This target is an acylphosphatase from Enterococcus dongliensis, a member of a family of small enzymes that cleave acyl phosphates. The binder is a nanobody, a single antibody domain that reaches its target mainly through three loops, CDR1, CDR2 and CDR3. Structures and binding effects alike were computed, not measured in an experiment. Numbers count along each chain as shown, not by an antibody scheme.

Target sequence: MKMHFNITGRVQGVGFRYTTYQLAVEIGVTGTVKNEADGSVTIEAVGTSEQIEQFLTRLKNPQNPFAKVKHIEQYEDPTIKDFDKFSVVY

Starting nanobody, the first baseline: QVQLVETGGGLVQAGGSLRLSCAASGNISRIIAMGWFRQAPGKQRELVAAIDIFGDIAYADSVKGRFTISRDNTKGSVYLQMNSLKPEDTAVYYCAALVPIEGPKSATYWGRGTQVTVSS

Folding the sequences together gives this model.
């Protein structure tokens, strides 16, 4: 399953990409996380349906007072390439 | 464990400036974000400014253009330059540090706070 996420809120400068990376590694999701110029965060995530569901549920509720997720736009995107790891893109 | 000590608070007239400093000690190499929160009487603690290990910065909308956060990586210190201060900026200012603990979990360490009072 290949998913595109765009996350809006207080999500840049607040440790969100780092904790997203750690979450992906723990669950076994591959892909990328990237800051966008508009202040949002984009994630391309590859995994099983169960892995993606766990990942999304935990993304919605960061246990981090610096970060605040306001909205997650999501869709399945078959054009997402396969990844062998999860990476923070600068 | 991380310990945080704030300095630089005080009383200042509206339109004035203050510079807050936060010294971190202990296991500081694990800090992934640092910043400033503030709490006015009867209000919730709110983020003012933050900077992460990648150098990205967040500001509250109410302080953009007036406050500047900076970091000295060699000392484990973070600073808040507060210009064009308003009475609405009156609060206790807390330094905070975000540290990963296990897997995707994290802990937040807080300083004791420093009072900033802006008179009209």
């Amino acid at each position: 399953m290949k998913m595109h996420f765009n996350i809006t809120g207080r999500v840049q400068g607040v440790g969100f990409r780092y904790t997203t990376y750690q979450l992906a590694v723990e669950i076994g999701v591959t892909g990328t996380v990237k800051n966008e110029a508009d202040g949002s965060v984009t994630i391309e995530a590859v995994g099983t349906s169960e892995q993606i569901e766990q990942f999304l549920t935990r993304l919605k509720n960061p246990q981090n007072p610096f970060a605040k997720v306001k909205h997650i736009e999501q869709y399945e995107d078959p054009t997402i390439k396969d990844f062998d790891k999860f990476s923070v893109v600068y | 464990q991380v310990q945080l000590v704030e300095t630089g608070g005080g009383l200042v007239q509206a339109g004035g400036s203050l510079r807050l400093s936060c010294a971190a000690s202990g296991n500081i190499s694990r800090i992934i974000a640092m910043g400033w929160f503030r709490q006015a009487p009867g209000k919730q603690r709110e983020l003012v400014a933050a900077i992460d290990i990648f150098g990205d910065i967040a500001y509250a909308d109410s302080v953009k253009g007036r406050f500047t956060i900076s970091r000295d990586n060699t000392k484990g210190s973070v600073y808040l330059q507060m210009n064009s201060l308003k009475p609405e900026d009156t609060a206790v200012y807390y330094c905070a540090a975000l540290v990963p603990i296990e897997g995707p979990k994290s802990a937040t360490y807080w300083g004791r706070g420093t009072q900033v009072t802006v008179s009209s």

The modelled site had three parts. At its center, the target's F66 and P65 formed a greasy patch, met by the binder's A33, F37, A50, A96, L98 and T108. To one side lay the target's G13 and V14 loop and the positively charged R17, where the binder's D56 made a salt bridge and F54 packed. On the other side, the target helix carrying Q22, L23 and E26 faced the binder's CDR3, mainly P104.

## Step 1: A33M and L98W

Two changes enlarged greasy side chains, A33M in CDR1 and L98W in CDR3. Computed binding went down by a wide margin, and the baseline stayed as it was. A33 had packed on the target's V14 and F66, and L98 on N64 and F66. With both changes the model gave no trustworthy placement, so there were no new contacts to read. Too much bulk around F66 is a plausible cause, but the two changes were not separated.

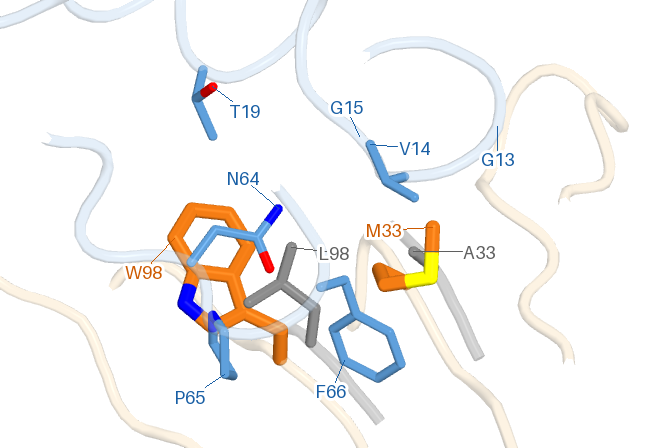
Close-up of A33M and L98W (old side chains gray, new orange) near the target's V14, N64 and F66 (blue). Throughout, dashed lines are the polar contacts of just the one model drawn; the text goes by what most predictions agree on, which may be fewer bonds.

## Step 2: G35E and F54T

G35E put a charged side chain at the base of CDR1, and F54T replaced an aromatic ring in CDR2 with a small polar group. The pair was predicted to bind far more weakly, so the baseline was kept. G35 had only grazed F66, while F54 had packed on the target's R17, V88 and Y90. Again no reliable pose emerged. Losing the ring's broad surface probably hurt, though G35E may have done as much damage.

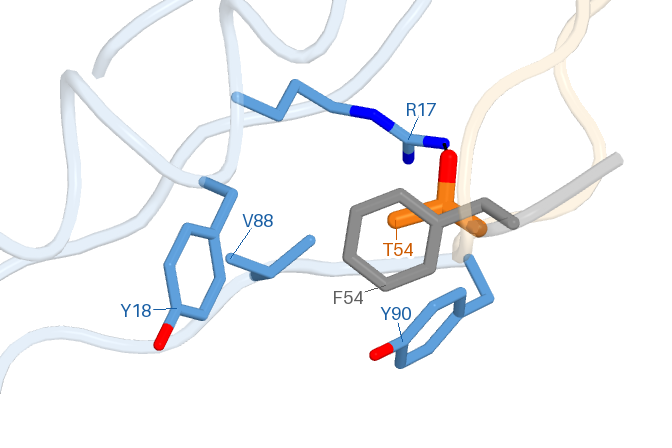
Close-up of F54T beside the target's R17, Y18, V88 and Y90.

## Step 3: D52N and P100N

D52N in CDR2 removed a negative charge, and P100N in CDR3 swapped a rigid proline for a polar side chain. Computed binding went down, and the change was not carried forward. N52 still packed on the target's G13, as D52 had. N100 kept P100's packing on Y18 and added a hydrogen bond to it. Yet A33 lost V14, and F54 lost R17 and V88. The missing negative charge near R17 may have contributed, but the pair leaves that open.

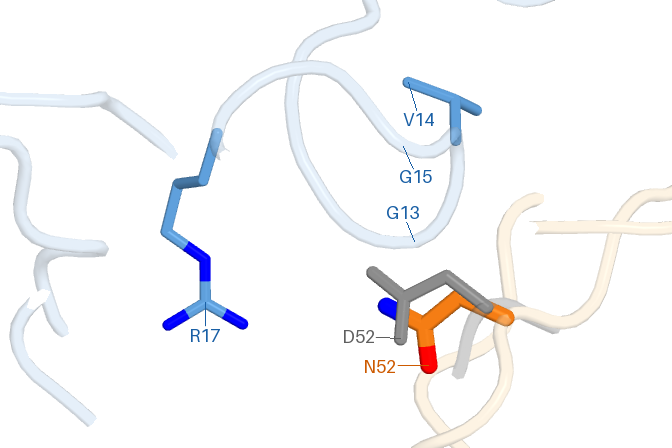
Close-up of D52N near the target's G13, V14, G15 and R17.

## Step 4: I51L and A58T

Both changes were in CDR2: I51L reshaped a greasy side chain, and A58T added a small polar one. Computed binding barely moved, and the baseline stayed. L51 brushed the target's G13 just as I51 had. T58 made only light contact with R10, Q12, G13 and V14, little more than A58 had managed. That may be why so little changed, even with W110 newly packing on P65.

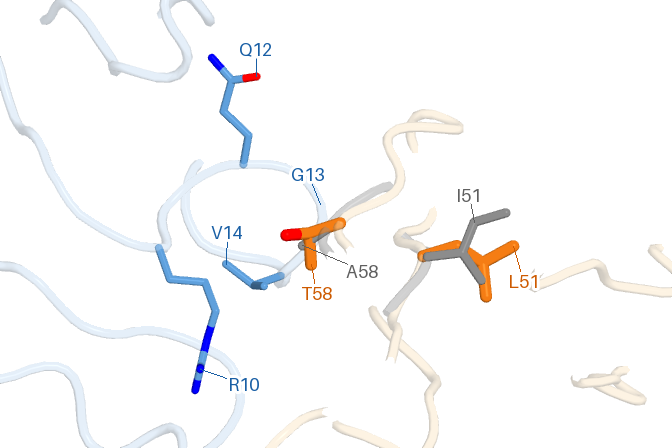
Close-up of I51L and A58T near the target's R10, Q12, G13 and V14.

## Step 5: A50G

A50G, in CDR2, trimmed a methyl group from the center of the interface. It was predicted to bind about as tightly as the baseline, which was retained. A50 had packed on the target's F66; G50 gave that up and only skimmed G13. Meanwhile D52 gained a side-chain hydrogen bond to the backbone of G13, which may have offset the lost packing.

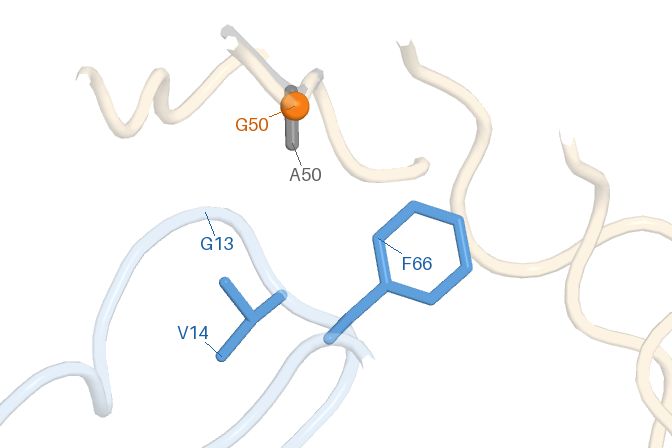
Close-up of A50G near the target's G13, V14 and F66.

## Step 6: A33V and A58N

A33V slightly enlarged a greasy CDR1 side chain, and A58N placed an amide at the edge of CDR2. Computed binding went up, and this pair became the new baseline. V33 kept A33's packing on the target's V14 and F66. N58 did more than the alanine before it, packing on R10 and V14 while its side chain hydrogen-bonded to the backbone of Q12. W110 also gained P65, though F54 lost V88. The new polar contact is a likely contributor, but the share owed to each change is unknown.

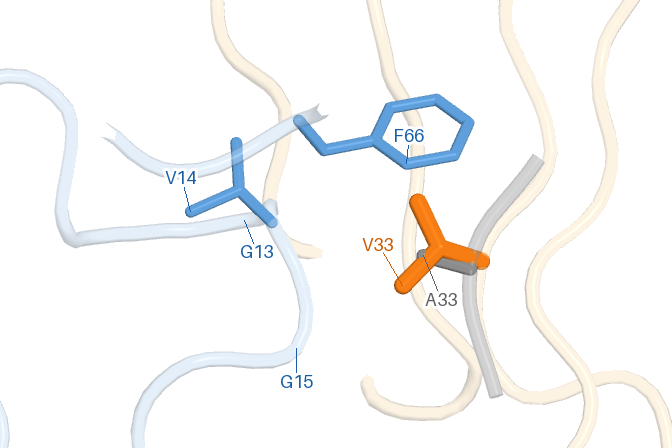
Close-up of A33V near the target's G13, V14, G15 and F66.

## Step 7: L98Y

L98Y exchanged a greasy CDR3 side chain for a larger aromatic one with a hydroxyl. Binding was predicted to be much the same, so the baseline did not change. L98 had packed on the target's N64 and F66; Y98 covered those and also Q63 and P65. F54 gained Y18 and V88, and N58 gained G13, but P104 lost E26. The added contacts do not explain why there was no gain.

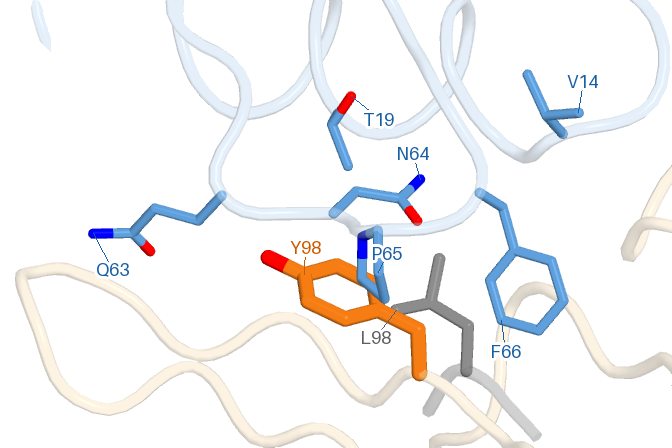
Close-up of L98Y near the target's Q63, N64, P65 and F66.

## Step 8: P104S and K105D

Neighboring CDR3 residues changed together: P104S brought in a small hydroxyl, and K105D reversed a charge. The result was neutral in computed binding, and the baseline stood. P104 had packed on the target's E26, whereas S104 hydrogen-bonded to E26 and packed on Q22 and L23. K105 had only grazed Q22; D105 made similarly light contact with Q22, R58 and Q63. Why the richer contacts at 104 brought no benefit is not clear from the model.

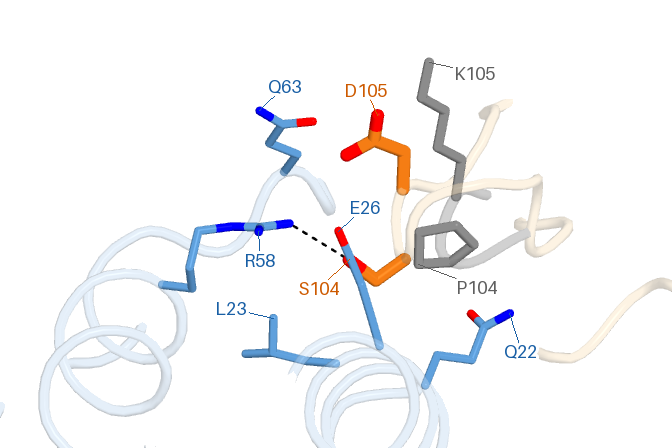
Close-up of P104S and K105D near the target's Q22, L23, E26 and R58.

## Step 9: S106N

S106N, late in CDR3, replaced a short hydroxyl side chain with a longer amide. Computed binding went up, and N106 joined the baseline. S106 had no steady target contact in that baseline, while N106 formed a hydrogen bond with the target's Q22. V33 also gained G15, and F54 regained V88. The amide's greater reach toward polar Q22 is a reasonable explanation.

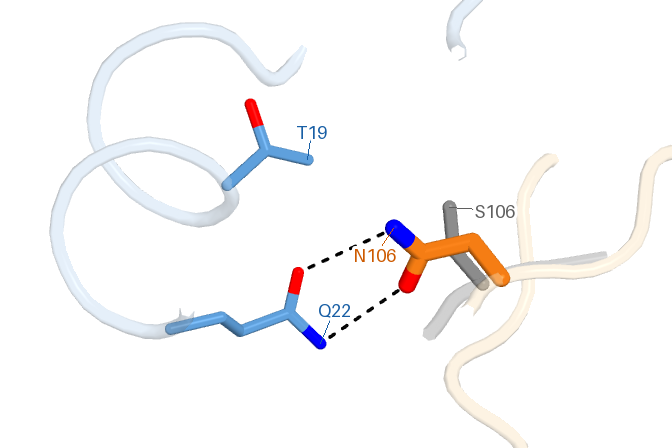
Close-up of S106N near the target's T19 and Q22.

## Step 10: D52Y

In CDR2, D52Y replaced a small acid with a large, uncharged aromatic. It was predicted to bind much more weakly, and D52 was kept. In this baseline D52 packed on the target's G13 and made a salt bridge with R17. Y52 packed on G13 and G15 but lost the salt bridge; V33 also lost G15, and F54 lost R17 and V88. A new backbone hydrogen bond from G103 to Q22 did not make up for this. Loss of the charge opposite R17 likely mattered.

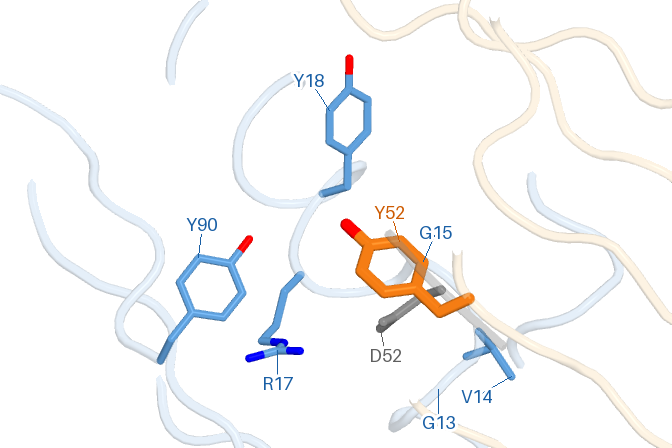
Close-up of D52Y near the target's G13, G15, R17 and Y18.

## Step 11: D52S

D52S tested the same CDR2 position with a small, neutral side chain. Computed binding went down, though less steeply than with tyrosine, and the baseline remained. S52 merely touched the target's G13 and had no salt bridge with R17. The same V33 and F54 contacts disappeared, while G103 gained its backbone hydrogen bond to Q22 and P104 gained L23. Since a small residue also failed to match D52, bulk alone cannot explain the losses here; missing charge fits both.

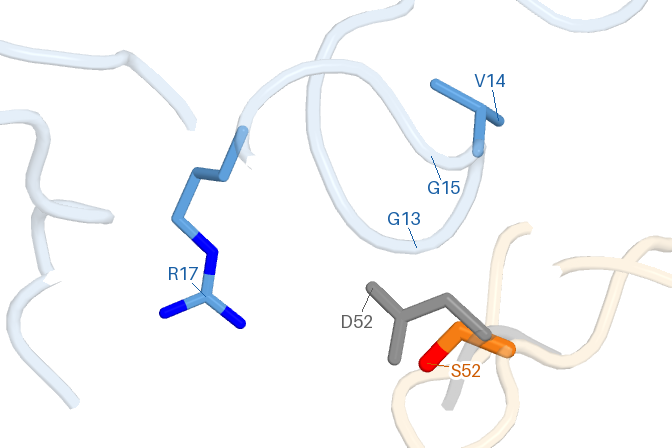
Close-up of D52S near the target's G13, V14, G15 and R17.

## Step 12: A50T and L98Y

A50T added a branched, polar side chain in CDR2, alongside L98Y in CDR3. Computed binding dropped sharply, leaving the baseline in place. T50 still packed on the target's F66 and gained a side-chain hydrogen bond to the backbone of G13. Y98 packed on N64, P65 and F66. Elsewhere, F37 lost P65, L47 lost F66 and P104 lost Q22, while I32 gained G15 and P100 gained Q22. L98Y alone had been neutral on an earlier baseline, so suspicion falls on T50 crowding the center, without proof.

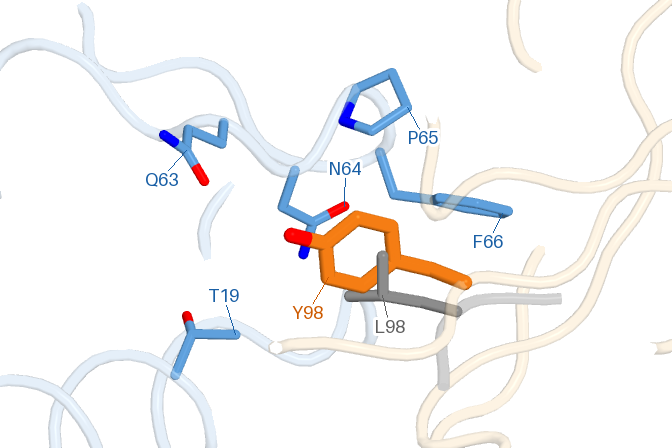
Close-up of L98Y near the target's Q63, N64, P65 and F66.

## Step 13: V33S and A50T

V33S made a greasy CDR1 position small and polar, and A50T was paired with it. The double change was predicted to bind far more weakly, and the baseline held. S33 and T50 each formed a side-chain hydrogen bond to the backbone of the target's G13, and both still packed on F66. However, position 33 lost G15, and N106 lost its hydrogen bond to Q22. Polar groups may suit this greasy center poorly, though the two effects cannot be divided.

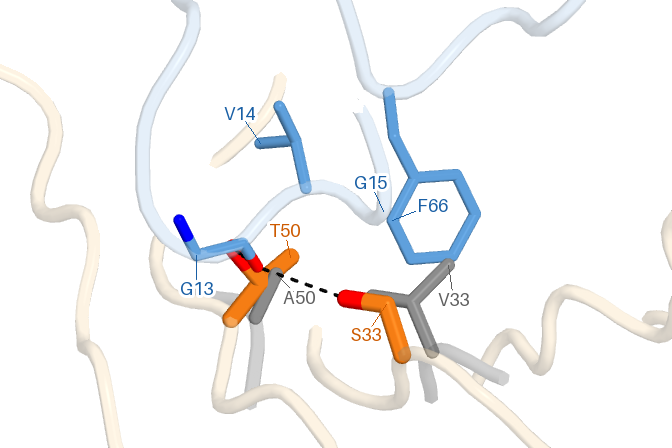
Close-up of V33S and A50T near the target's G13, V14, G15 and F66.

## Step 14: I32Y and L98A

I32Y enlarged a CDR1 side chain, while L98A cut one back in CDR3. Computed binding held level, and the baseline was unchanged. I32 had packed on the target's Y18; Y32 packed on G15, Y18 and T19 and hydrogen-bonded to N64. A98, by contrast, only grazed N64 and F66, where L98 had packed. Gains at 32 may have balanced losses at 98, but the pair cannot show it.

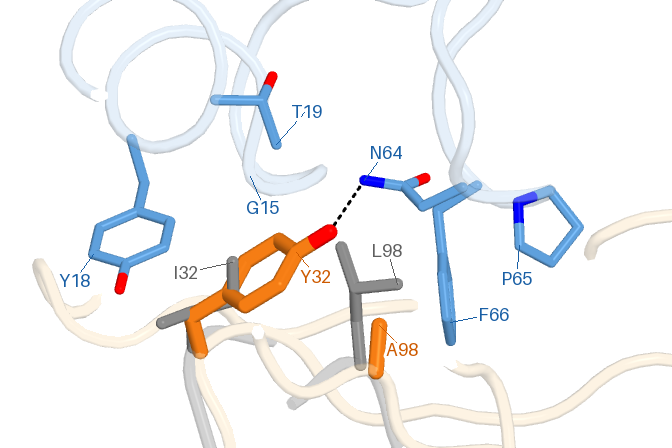
Close-up of I32Y and L98A near the target's G15, Y18, N64 and F66.

## Step 15: G35Y and A96V

G35Y put a large aromatic at the base of CDR1, and A96V slightly enlarged a greasy CDR3 residue. Computed binding fell heavily, so neither was adopted. Y35 packed on the target's V14 and F66 and hydrogen-bonded to the backbone of V14, and V96 kept A96's packing on F66. But V33 lost G15 and F66, and F37 lost P65. The bulky tyrosine probably displaced neighbors that had served F66 well, although A96V was never tested alone.

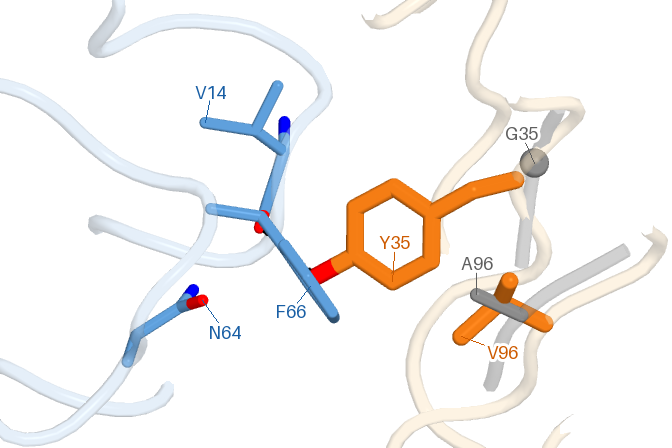
Close-up of G35Y and A96V near the target's V14, N64 and F66.

## Step 16: P100A and P104S

Two CDR3 prolines were replaced, P100A by a small greasy residue and P104S by a small polar one. The pair was predicted to bind more tightly and became the baseline. P100 had packed on the target's Y18; A100 only brushed Q22. S104 packed on Q22, L23 and E26, with side-chain hydrogen bonds to E26 and R58 and a backbone one to E26. I32 gained G15, F54 gained Y18 and N58 gained G13. The polar contacts of S104 are a likely source of the gain, but P100A may have helped.

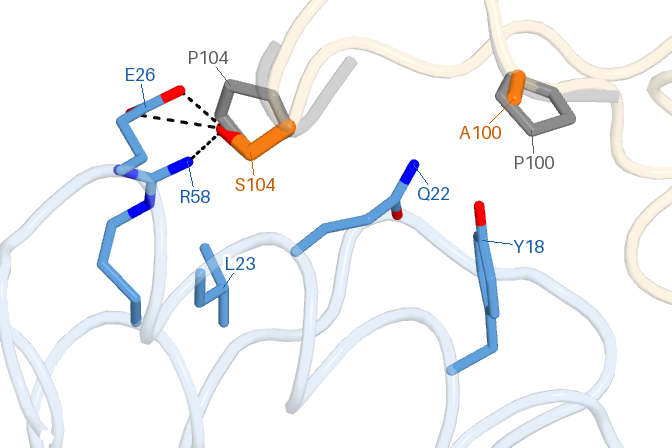
Close-up of P100A and P104S near the target's Y18, Q22, E26 and R58.

## The final design

The design from step 16 was the best overall, with computed binding far above the start. It carries A33V, A58N, P100A, P104S and S106N.

Final nanobody: QVQLVETGGGLVQAGGSLRLSCAASGNISRIIVMGWFRQAPGKQRELVAAIDIFGDINYADSVKGRFTISRDNTKGSVYLQMNSLKPEDTAVYYCAALVAIEGSKNATYWGRGTQVTVSS

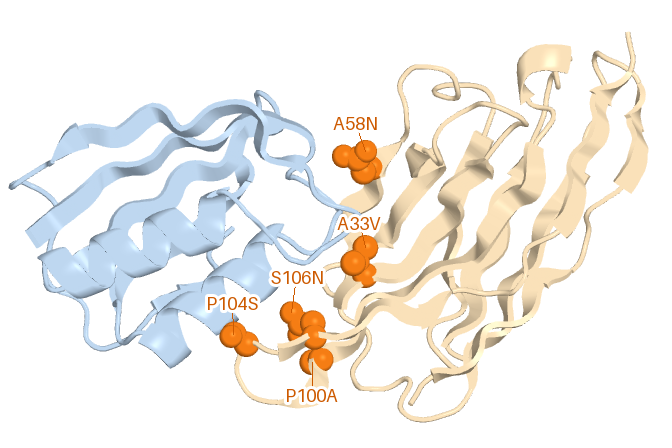
The whole final complex, target pale blue and binder pale orange, with the changed side chains as orange spheres.

## What this target wants from a binder

Around the target's F66 and P65, the predictions favor compact, greasy side chains. Valine at 33 was part of a gain, whereas methionine and serine there appeared in pairs that fell badly. Position 50 tolerated glycine, but threonine featured in two steep losses. Glycine at 35 is best left alone, since glutamate and tyrosine both came with large drops. Position 98 was more forgiving: tyrosine alone was neutral.

Near the target's R17, a negative charge is favored. Serine and tyrosine at 52 each lowered computed binding alone, and asparagine did so in a pair. D56, never varied, kept its salt bridge with R17 and hydrogen bond to N35. F54 offers broad packing beside them, and its one replacement, threonine, came in a failed pair.

At the polar edges, reach matters. Asparagine at 106 helped by itself, probably through Q22. Asparagine at 58 and serine at 104 are promising, but their gains came in pairs, and serine at 104 was neutral when joined with K105D. Above all, an extra hydrogen bond is no guarantee: several changes gained one and were still predicted to bind more weakly, so new polar contacts should not come at the expense of the packing on F66 or the charge facing R17.